Interviewer: The starting design is a 93-residue minibinder against a methylated-DNA-[protein]-cysteine S-methyltransferase DNA binding domain-containing protein from Actinomycetota.

The target sequence: MKRAPTSSVGLAVRAGRRTGPTPYARAVLDVVDRIPPGRVLTYGDVAELMGRGSPRTVGAVLSEHGREVPWQRVVQASGRPAEPYLREALVLLVEEGCPVQGERVDLAAARWDGQDSTGGR

The starting binder: SFIFVDEEEGVKIVIDLDENGKITIESSKSSNYEIDAFSEDGKAHVNIAKKDGKLTKEFVDKILDKAEKVEGAEVVLYEDGNMLEIVAKRLPQ

Folding the sequences together gives this model.
């Protein structure tokens, strides 16, 4: 006996394929776009703020789409911007007033806490 | 359930979407891919990033072929260079 007379039809199937930024990529880019000038996050900080993902997949997103957001504000755990754009990132960070020592951001001074403050900084 | 196994690429992905809204995701370690999985807002998400190079059309097509066979679900593939995200949700009965 069918489970329900009106529901004897098989379950629906829907599949699709889209090109362009993935939903994860959009979430990463949205976080990075929120980082105030003069502040930074590490790749791990971005994943932690989102509550999902990993430093490596955050890096993959920025490799593909980083030019759309303030990509220079995302640095390695040491505070060093990633290659191959280290020098460009440092120039941009210094212009933004980010505390830089050598090739590293001073994370103690510059790390963003993830909170949107009224008026920004 | 969405089930994808590619032994040549070392990828196994299983997404189970039960009728009560429970989502279970299982994914393999891979030498060629970084794979992250999570659920959010009633959807399963699997991110696949190729460690070196870009995703091949053949790899993505194999995944799409499996996605088209998942009854009671919507499965959407987002392809972007070296990244693929599988987003799956249960369709209403």
């Amino acid at each position: 006996m069918k489970r329900a007379p009106t529901s004897s039809v098989g379950l629906a199937v829907r599949a699709g394929r889209r090109t362009g930024p993935t939903p994860y990529a959009r979430a990463v880019l949205d976080v990075v776009d929120r980082i105030p000038p003069g502040r930074v996050l590490t790749y791990g900080d971005v994943a932690e703020l989102m509550g999902r993902g990993s430093p490596r997949t955050v890096g993959a997103v920025l490799s593909e789409h980083g030019r759309e957001v303030p990509w220079q504000r995302v640095v390695q755990a040491s505070g060093r911007p990633a290659e191959p754009y280290l020098r460009e990132a440092l120039v941009l960070l210094v212009e933004e007033g980010c505390p830089v020592q050598g090739e590293r951001v001073d994370l103690a001074a510059a790390r963003w806490d993830g909170q949107d403050s009224t008026g920004g900084r | 359930s969405f089930i994808f196994v590619d032994e040549e690429e070392g990828v196994k992905i299983v997404i189970d979407l039960d009728e009560n809204g429970k989502i279970t995701i299982e994914s393999s370690k891979s030498s060629n891919y970084e794979i992250d999985a999570f659920s959010e807002d009633g959807k399963a998400h699997v991110n696949i990033a190729k460690k070196d190079g870009k995703l091949t059309k053949e790899f993505v097509d194999k995944i799409l072929d499996k996605a088209e066979k998942v009854e009671g679900a919507e499965v959407v593939l987002y392809e972007d260079g070296n990244m693929l995200e599988i987003v799956a949700k249960r369709l209403p009965q």

How does it sit?

Designer: Every structure and binding effect here is computed, not measured. The binder's sixth strand pairs backbone to backbone with the target from A12 to G20, an arginine-rich stretch. Neighboring binder strands cover target T22 to Y24 and the helix bearing R56, T57 and A60. Each mutant is compared with the parent sequence, the best design up to that point.

Interviewer: Does predicted binding rise after D80N?

Designer: No, it is predicted to fall, so the parent stays. Asparagine keeps the hydrogen bond to target H65 and removes a like charge near target E64. But it no longer rests on target G20, and binder A73 and L91 lose contacts with target R14, which may outweigh that relief.

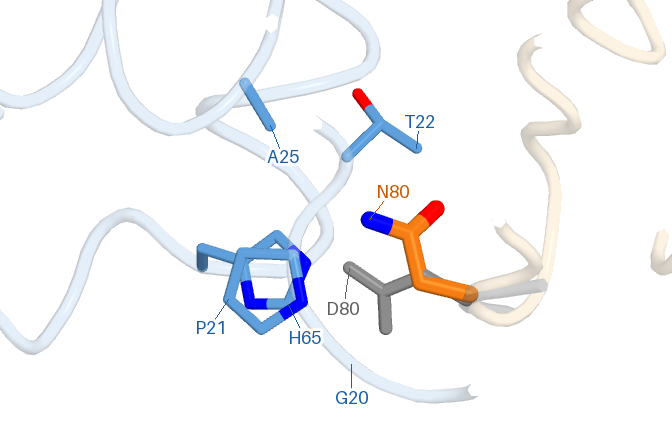
D80N near target G20, T22 and H65, with the old side chain gray, the new one orange and target residues blue. Each close-up shows one of several predicted models, with close polar atoms joined by dashes; the text goes by what most predictions agree on, which may be fewer bonds.

Interviewer: Is E71Y predicted to bind more weakly than the parent sequence, or more strongly?

Designer: Far more weakly, according to the prediction. The binder's loop glutamate lies against target L11 and V13. Tyrosine might seem suited to those hydrophobic neighbors, but the mutant cannot be placed reliably, so the cause is unclear.

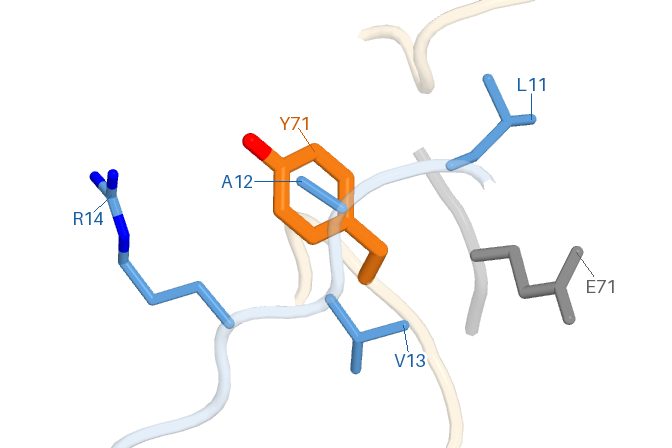
E71Y laid onto the earlier design's pose, beside target L11 to R14.

Interviewer: Suppose someone swaps in L64F/A73L. Is that an upgrade?

Designer: Yes, a predicted upgrade, and both carry forward. In the binder's first helix, L64 only grazes target A15, G16 and R17, whereas phenylalanine packs against them. Position 73 loses its backbone hydrogen bonds to target A12 and R14. The ring plausibly covers the target strand better, though neither substitution is tested alone.

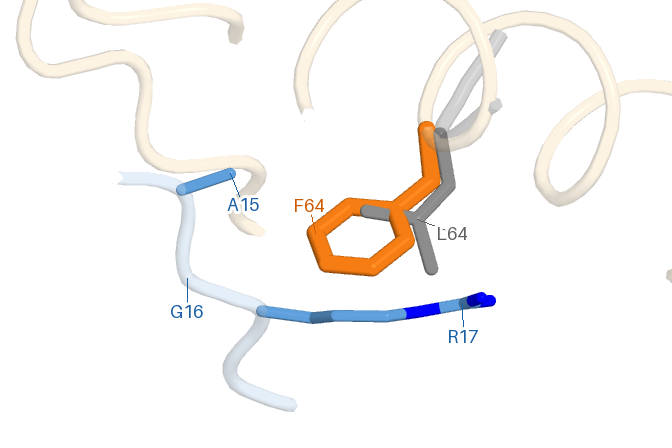
L64F with target A15, G16 and R17.

Interviewer: What happens to computed affinity with E34D?

Designer: Predicted affinity rises, and D34 joins the parent sequence. In the L64F/A73L background, this fourth-strand glutamate touches target R56 and T57 without a salt bridge. Aspartate gives up T57 but forms that bridge with R56, perhaps because the shorter chain positions its charge better.

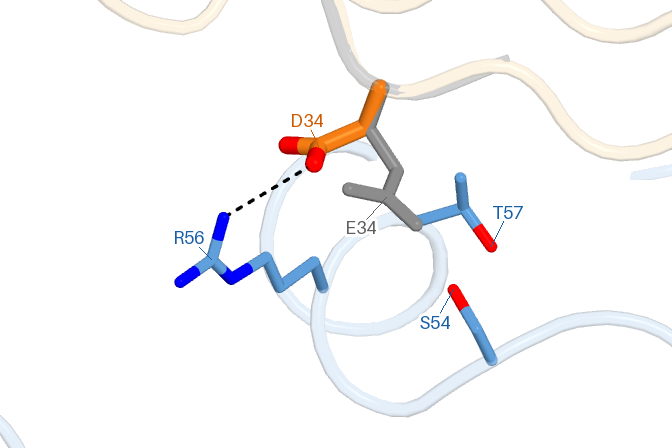
E34D with target S54, R56 and T57.

Interviewer: Is A49L/V75Y/N82G expected to attach better?

Designer: No, less well in the prediction. Leucine reaches from the fifth strand to target R56, T57 and A60, tyrosine adds packing on target A15, and glycine drops faint loop contacts. Meanwhile binder D36 trades its hydrogen bonds to target S54 and T57 for one to the G53 backbone. The blame cannot be divided.

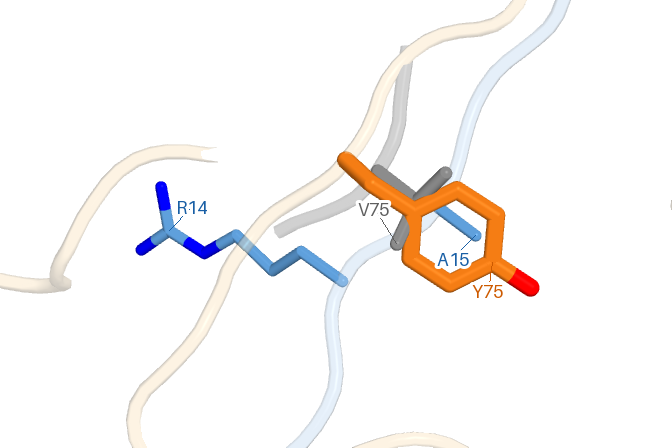
V75Y with target R14 and A15.

Interviewer: Does E68D/E74R/N82F bring stronger modelled binding?

Designer: No, predicted binding weakens sharply, with no dependable arrangement emerging. Binder E68 and N82 only brush the target, while E74 lies against target R14. An arginine there could repel R14, although the other substitutions may contribute.

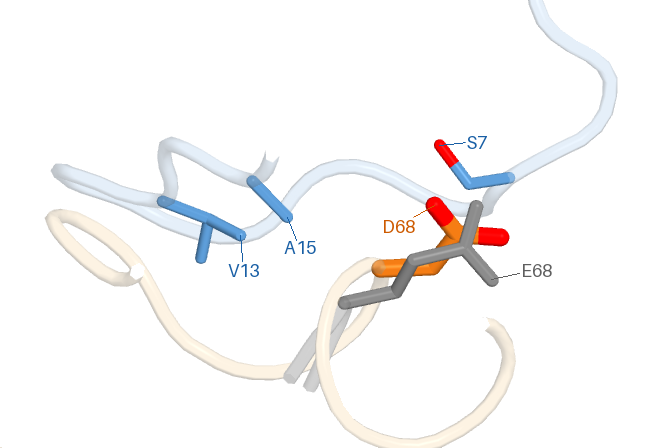
E68D laid onto the earlier design's pose, near target S7, V13 and A15.

Interviewer: Does computed binding go up after A67Q/E74S/Y78N?

Designer: No, it is predicted to drop steeply, and the placement is uncertain. Binder A67 hardly meets target A15, but E74 contacts target R14, and Y78 spans target R18, T22 and P23. Shrinking those two probably removes useful surface.

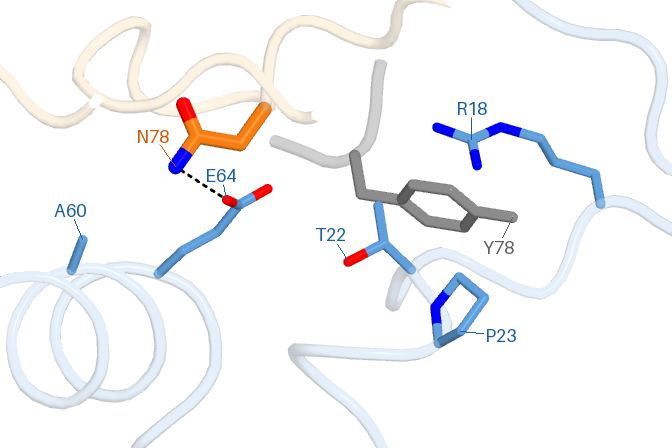
Y78N with target R18, T22, P23, A60 and E64.

Interviewer: Would E40Y/G72I/V76S be expected to come out weaker or stronger?

Designer: Much weaker, by prediction. In the parent, E40 forms a salt bridge with target R52, G72 hydrogen-bonds to the target A12 backbone, and V76 rests on target R18. The substitutions remove a charge, stiffen a loop and lose a good strand former. Without a trustworthy model of the complex, any could be responsible.

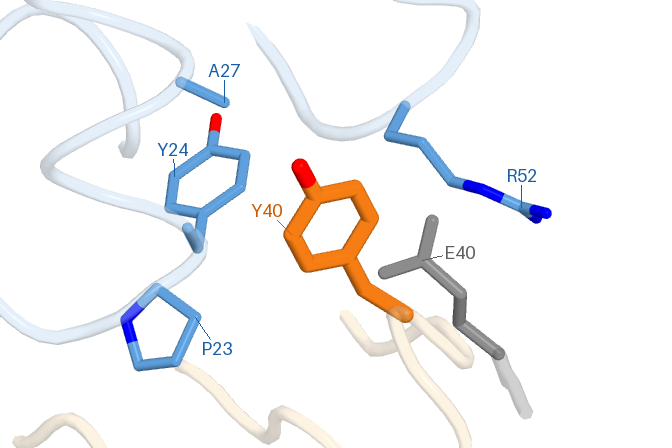
E40Y with target P23, Y24, A27 and R52.

Interviewer: Would swapping in E74D/N82R be an upgrade?

Designer: No, a large predicted downgrade. Binder position 74 keeps its charge but has less reach toward target R14. Arginine replaces a loop residue that just skims target A60 and E64. It might pair with E64 in principle, but no convincing binding mode appears.

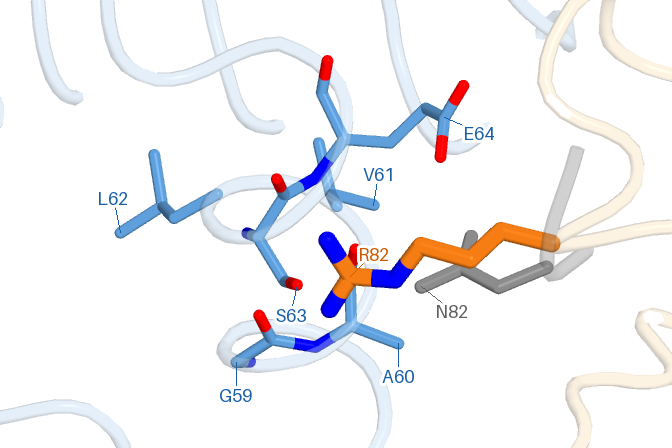
N82R laid onto the earlier design's pose, beside target G59 to E64.

Interviewer: What does F38D/M83D do to predicted affinity?

Designer: Computed affinity falls heavily, leaving no reliable placement. Binder F38 packs against target Y24 and R52, and M83 against target Y24, A60 and V61. Replacing both with short, charged side chains probably strips the hydrophobic cover from Y24.

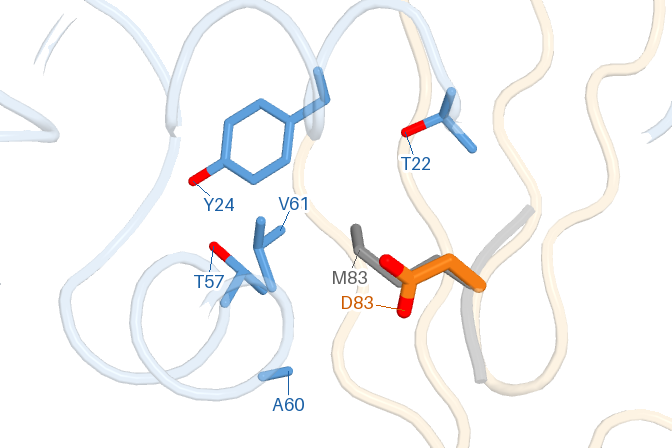
M83D with target T22, Y24, T57, A60 and V61.

Interviewer: Is the binder expected to attach better with A49M/P92S?

Designer: No, about as before in the prediction, so the parent stays. Methionine reaches target R56, T57 and A60, and binder position 92 makes no lasting contact either way. Binder D36 loses hydrogen bonds to target S54 and T57, possibly cancelling the added packing.

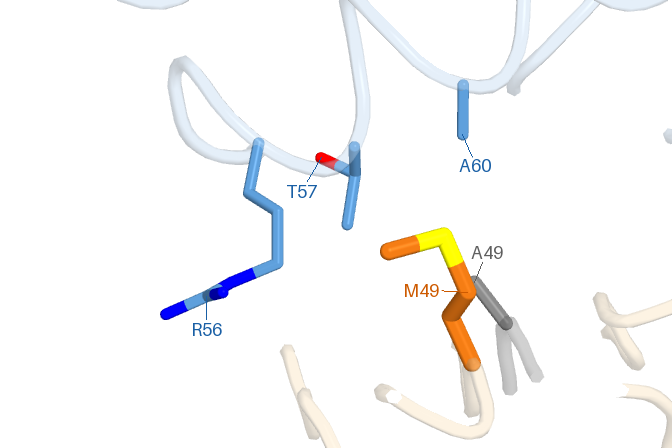
A49M with target R56, T57 and A60.

Interviewer: Does M83D alone give stronger computed binding?

Designer: No, predicted binding weakens greatly. Aspartate on the seventh strand abandons target Y24, A60 and V61 and scarcely reaches target T22. Binder D36 also loses hydrogen bonds. In this background, nothing appears to replace the methionine's packing.

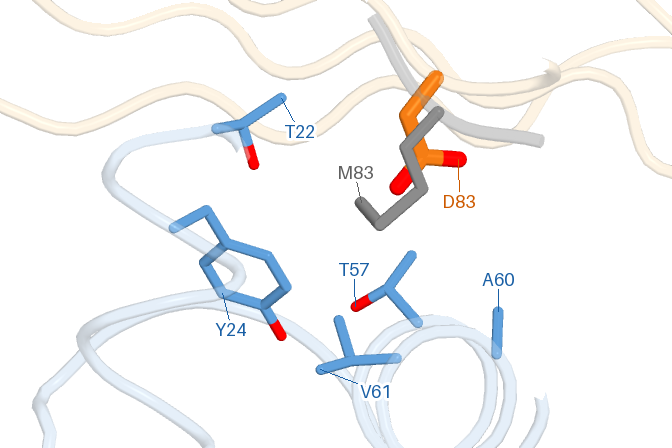
M83D with target T22, Y24, T57, A60 and V61.

Interviewer: Does modelled binding rise with E74D alone?

Designer: No, the prediction has it falling. Aspartate still touches target R14, so the contacts offer little explanation, though it generally suits a strand less well than glutamate. The loss is milder than with E74D/N82R, suggesting that N82R adds harm in that pair.

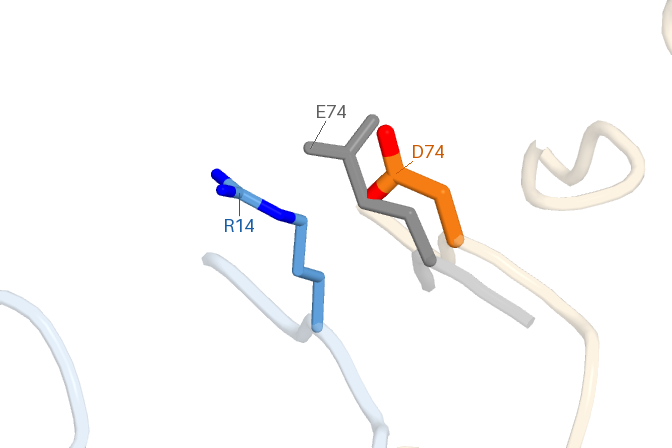
E74D with target R14.

Interviewer: Is V75Q/E85V predicted to bind more weakly or more strongly?

Designer: Far more weakly, as modelled. Glutamine preserves the backbone pairing with target R14 and G16. Binder E85, however, hydrogen-bonds to target T22 and the Y24 backbone and packs along T22 to Y24. Valine cannot make those bonds and touches only T22, making it the likelier cause, though it is not isolated.

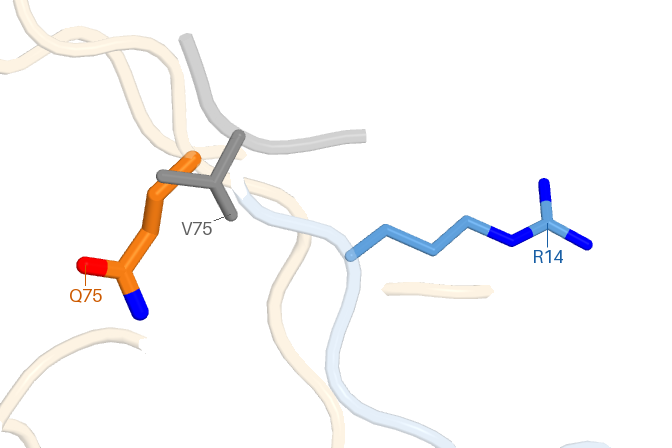
V75Q with target R14.

Interviewer: Suppose D61W/F64D goes in. Is that an upgrade?

Designer: No, a major predicted downgrade, with no clear position on the target. The binder's helix gives up both the D61 salt bridge to target R17 and the F64 ring over target A15 to R17. Moving the acid and the aromatic to each other's places apparently does not compensate.

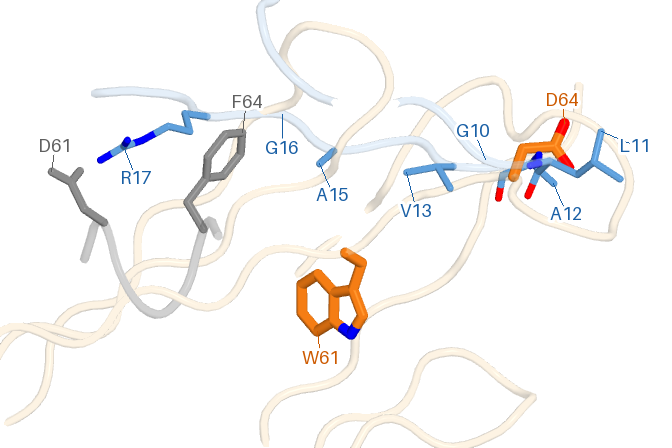
F64D and D61W laid onto the earlier design's pose, near target A15, G16 and R17.

Interviewer: What happens to computed affinity with A49M/K57E/M83D?

Designer: Predicted affinity rises, and all three enter the parent sequence. The binder shifts, and M49 packs on target Y24, T57 and A60, taking over part of the patch M83 leaves. D83 now hydrogen-bonds to target T22, and binder E57 brings a negative charge just within reach of target R17.

Interviewer: How does that square with M83D alone?

Designer: The substitutions seem to depend on one another. Aspartate may be acceptable once another methionine covers Y24 and A60, which would also explain why M49 adds little while M83 is present. The share owed to K57E is unknown.

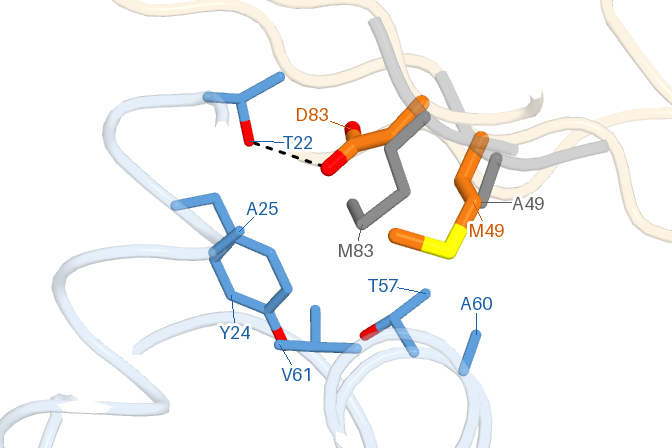
M83D and A49M with target T22, Y24, A25, T57, A60 and V61.

Interviewer: Is M49I/E68D expected to attach better?

Designer: No, far less well in the prediction. Isoleucine keeps target T57 but loses Y24 and A60, while binder D68 gains packing on target A15. The shorter, branched isoleucine probably cannot span the patch, although E68D may share the blame.

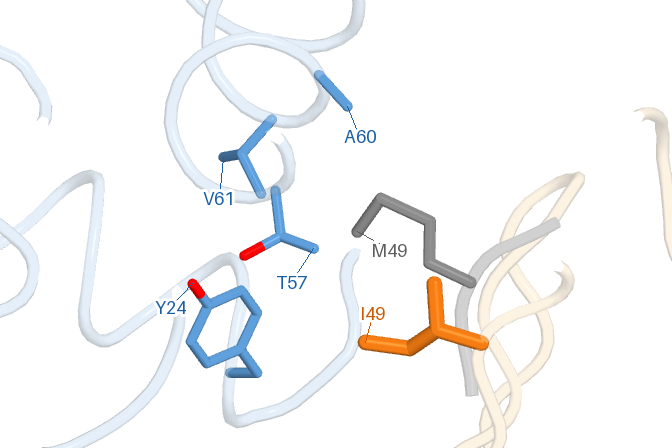
M49I with target Y24, T57, A60 and V61.

Interviewer: Does L91A bring stronger modelled binding?

Designer: No, predicted binding matches the parent, which is retained. Alanine in this binder loop loses most of leucine's contact with target R14, while binder E57 gains a salt bridge to target R17. The leucine seems dispensable.

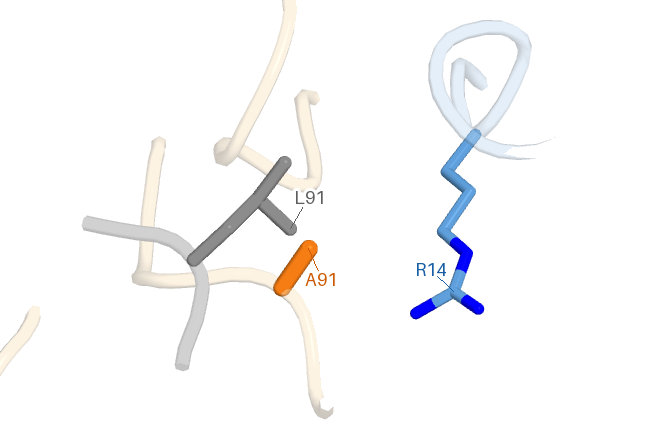
L91A with target R14.

Interviewer: Does computed binding rise after D65K/D83V?

Designer: No, it is predicted to fall a long way. Binder position 65 has no stable contact before or after, though lysine adds positive charge to a binder facing many arginines. Valine loses the hydrogen bond to target T22, the binder shifts, and its N47 leaves target Y24. Either substitution could matter.

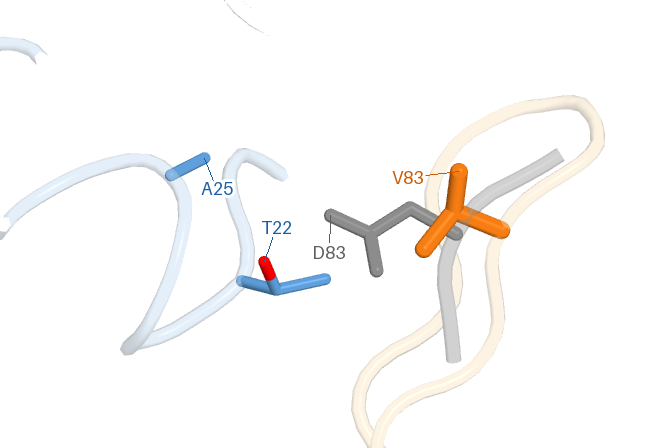
D83V with target T22 and A25.

Interviewer: Which design is best overall?

Designer: The one carrying E34D/A49M/K57E/L64F/A73L/M83D. It is predicted to bind far better than the start, with a confidently modelled interface.

Its sequence: SFIFVDEEEGVKIVIDLDENGKITIESSKSSNYDIDAFSEDGKAHVNIMKKDGKLTEEFVDKIFDKAEKVEGLEVVLYEDGNDLEIVAKRLPQ

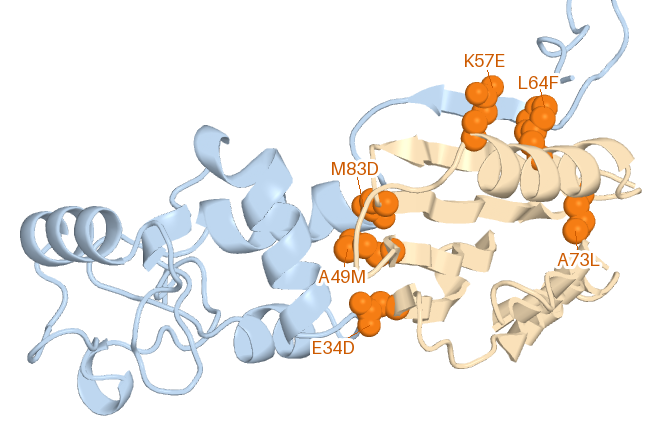
The whole final complex, with the target pale blue, the binder pale orange and side chains that differ from the start as orange spheres.

Interviewer: What does this target want from a binder?

Designer: The predictions favor a strand, binder V75 to E79, paired with the target backbone from R14 to G20. Aromatic rings flank it, with binder F64 over target A15 to R17 and binder Y78 over target R18, T22 and P23. They also favor acids facing the target's arginines: D34 at R56, D61 and E79 at R17, and E74 at R14. Length matters, with aspartate preferred at binder position 34 and glutamate at 74.

Target Y24 and A60 appear to need a long, flexible hydrophobic partner, supplied by methionine at binder position 49 or 83. Beside that patch, the best model has hydrogen bonds from binder D83 to target T22, E85 to the target Y24 backbone and D80 to target H65.

The predictions discourage leaving that patch uncovered, neutralizing binder D80 or putting tyrosine at 71. Less certainly, since these changes come in groups, they argue against shrinking the binder's interface aromatics, making E85 hydrophobic or adding positive charge. Extra contacts alone do not assure a predicted gain, and a substitution's value can depend on its neighbors.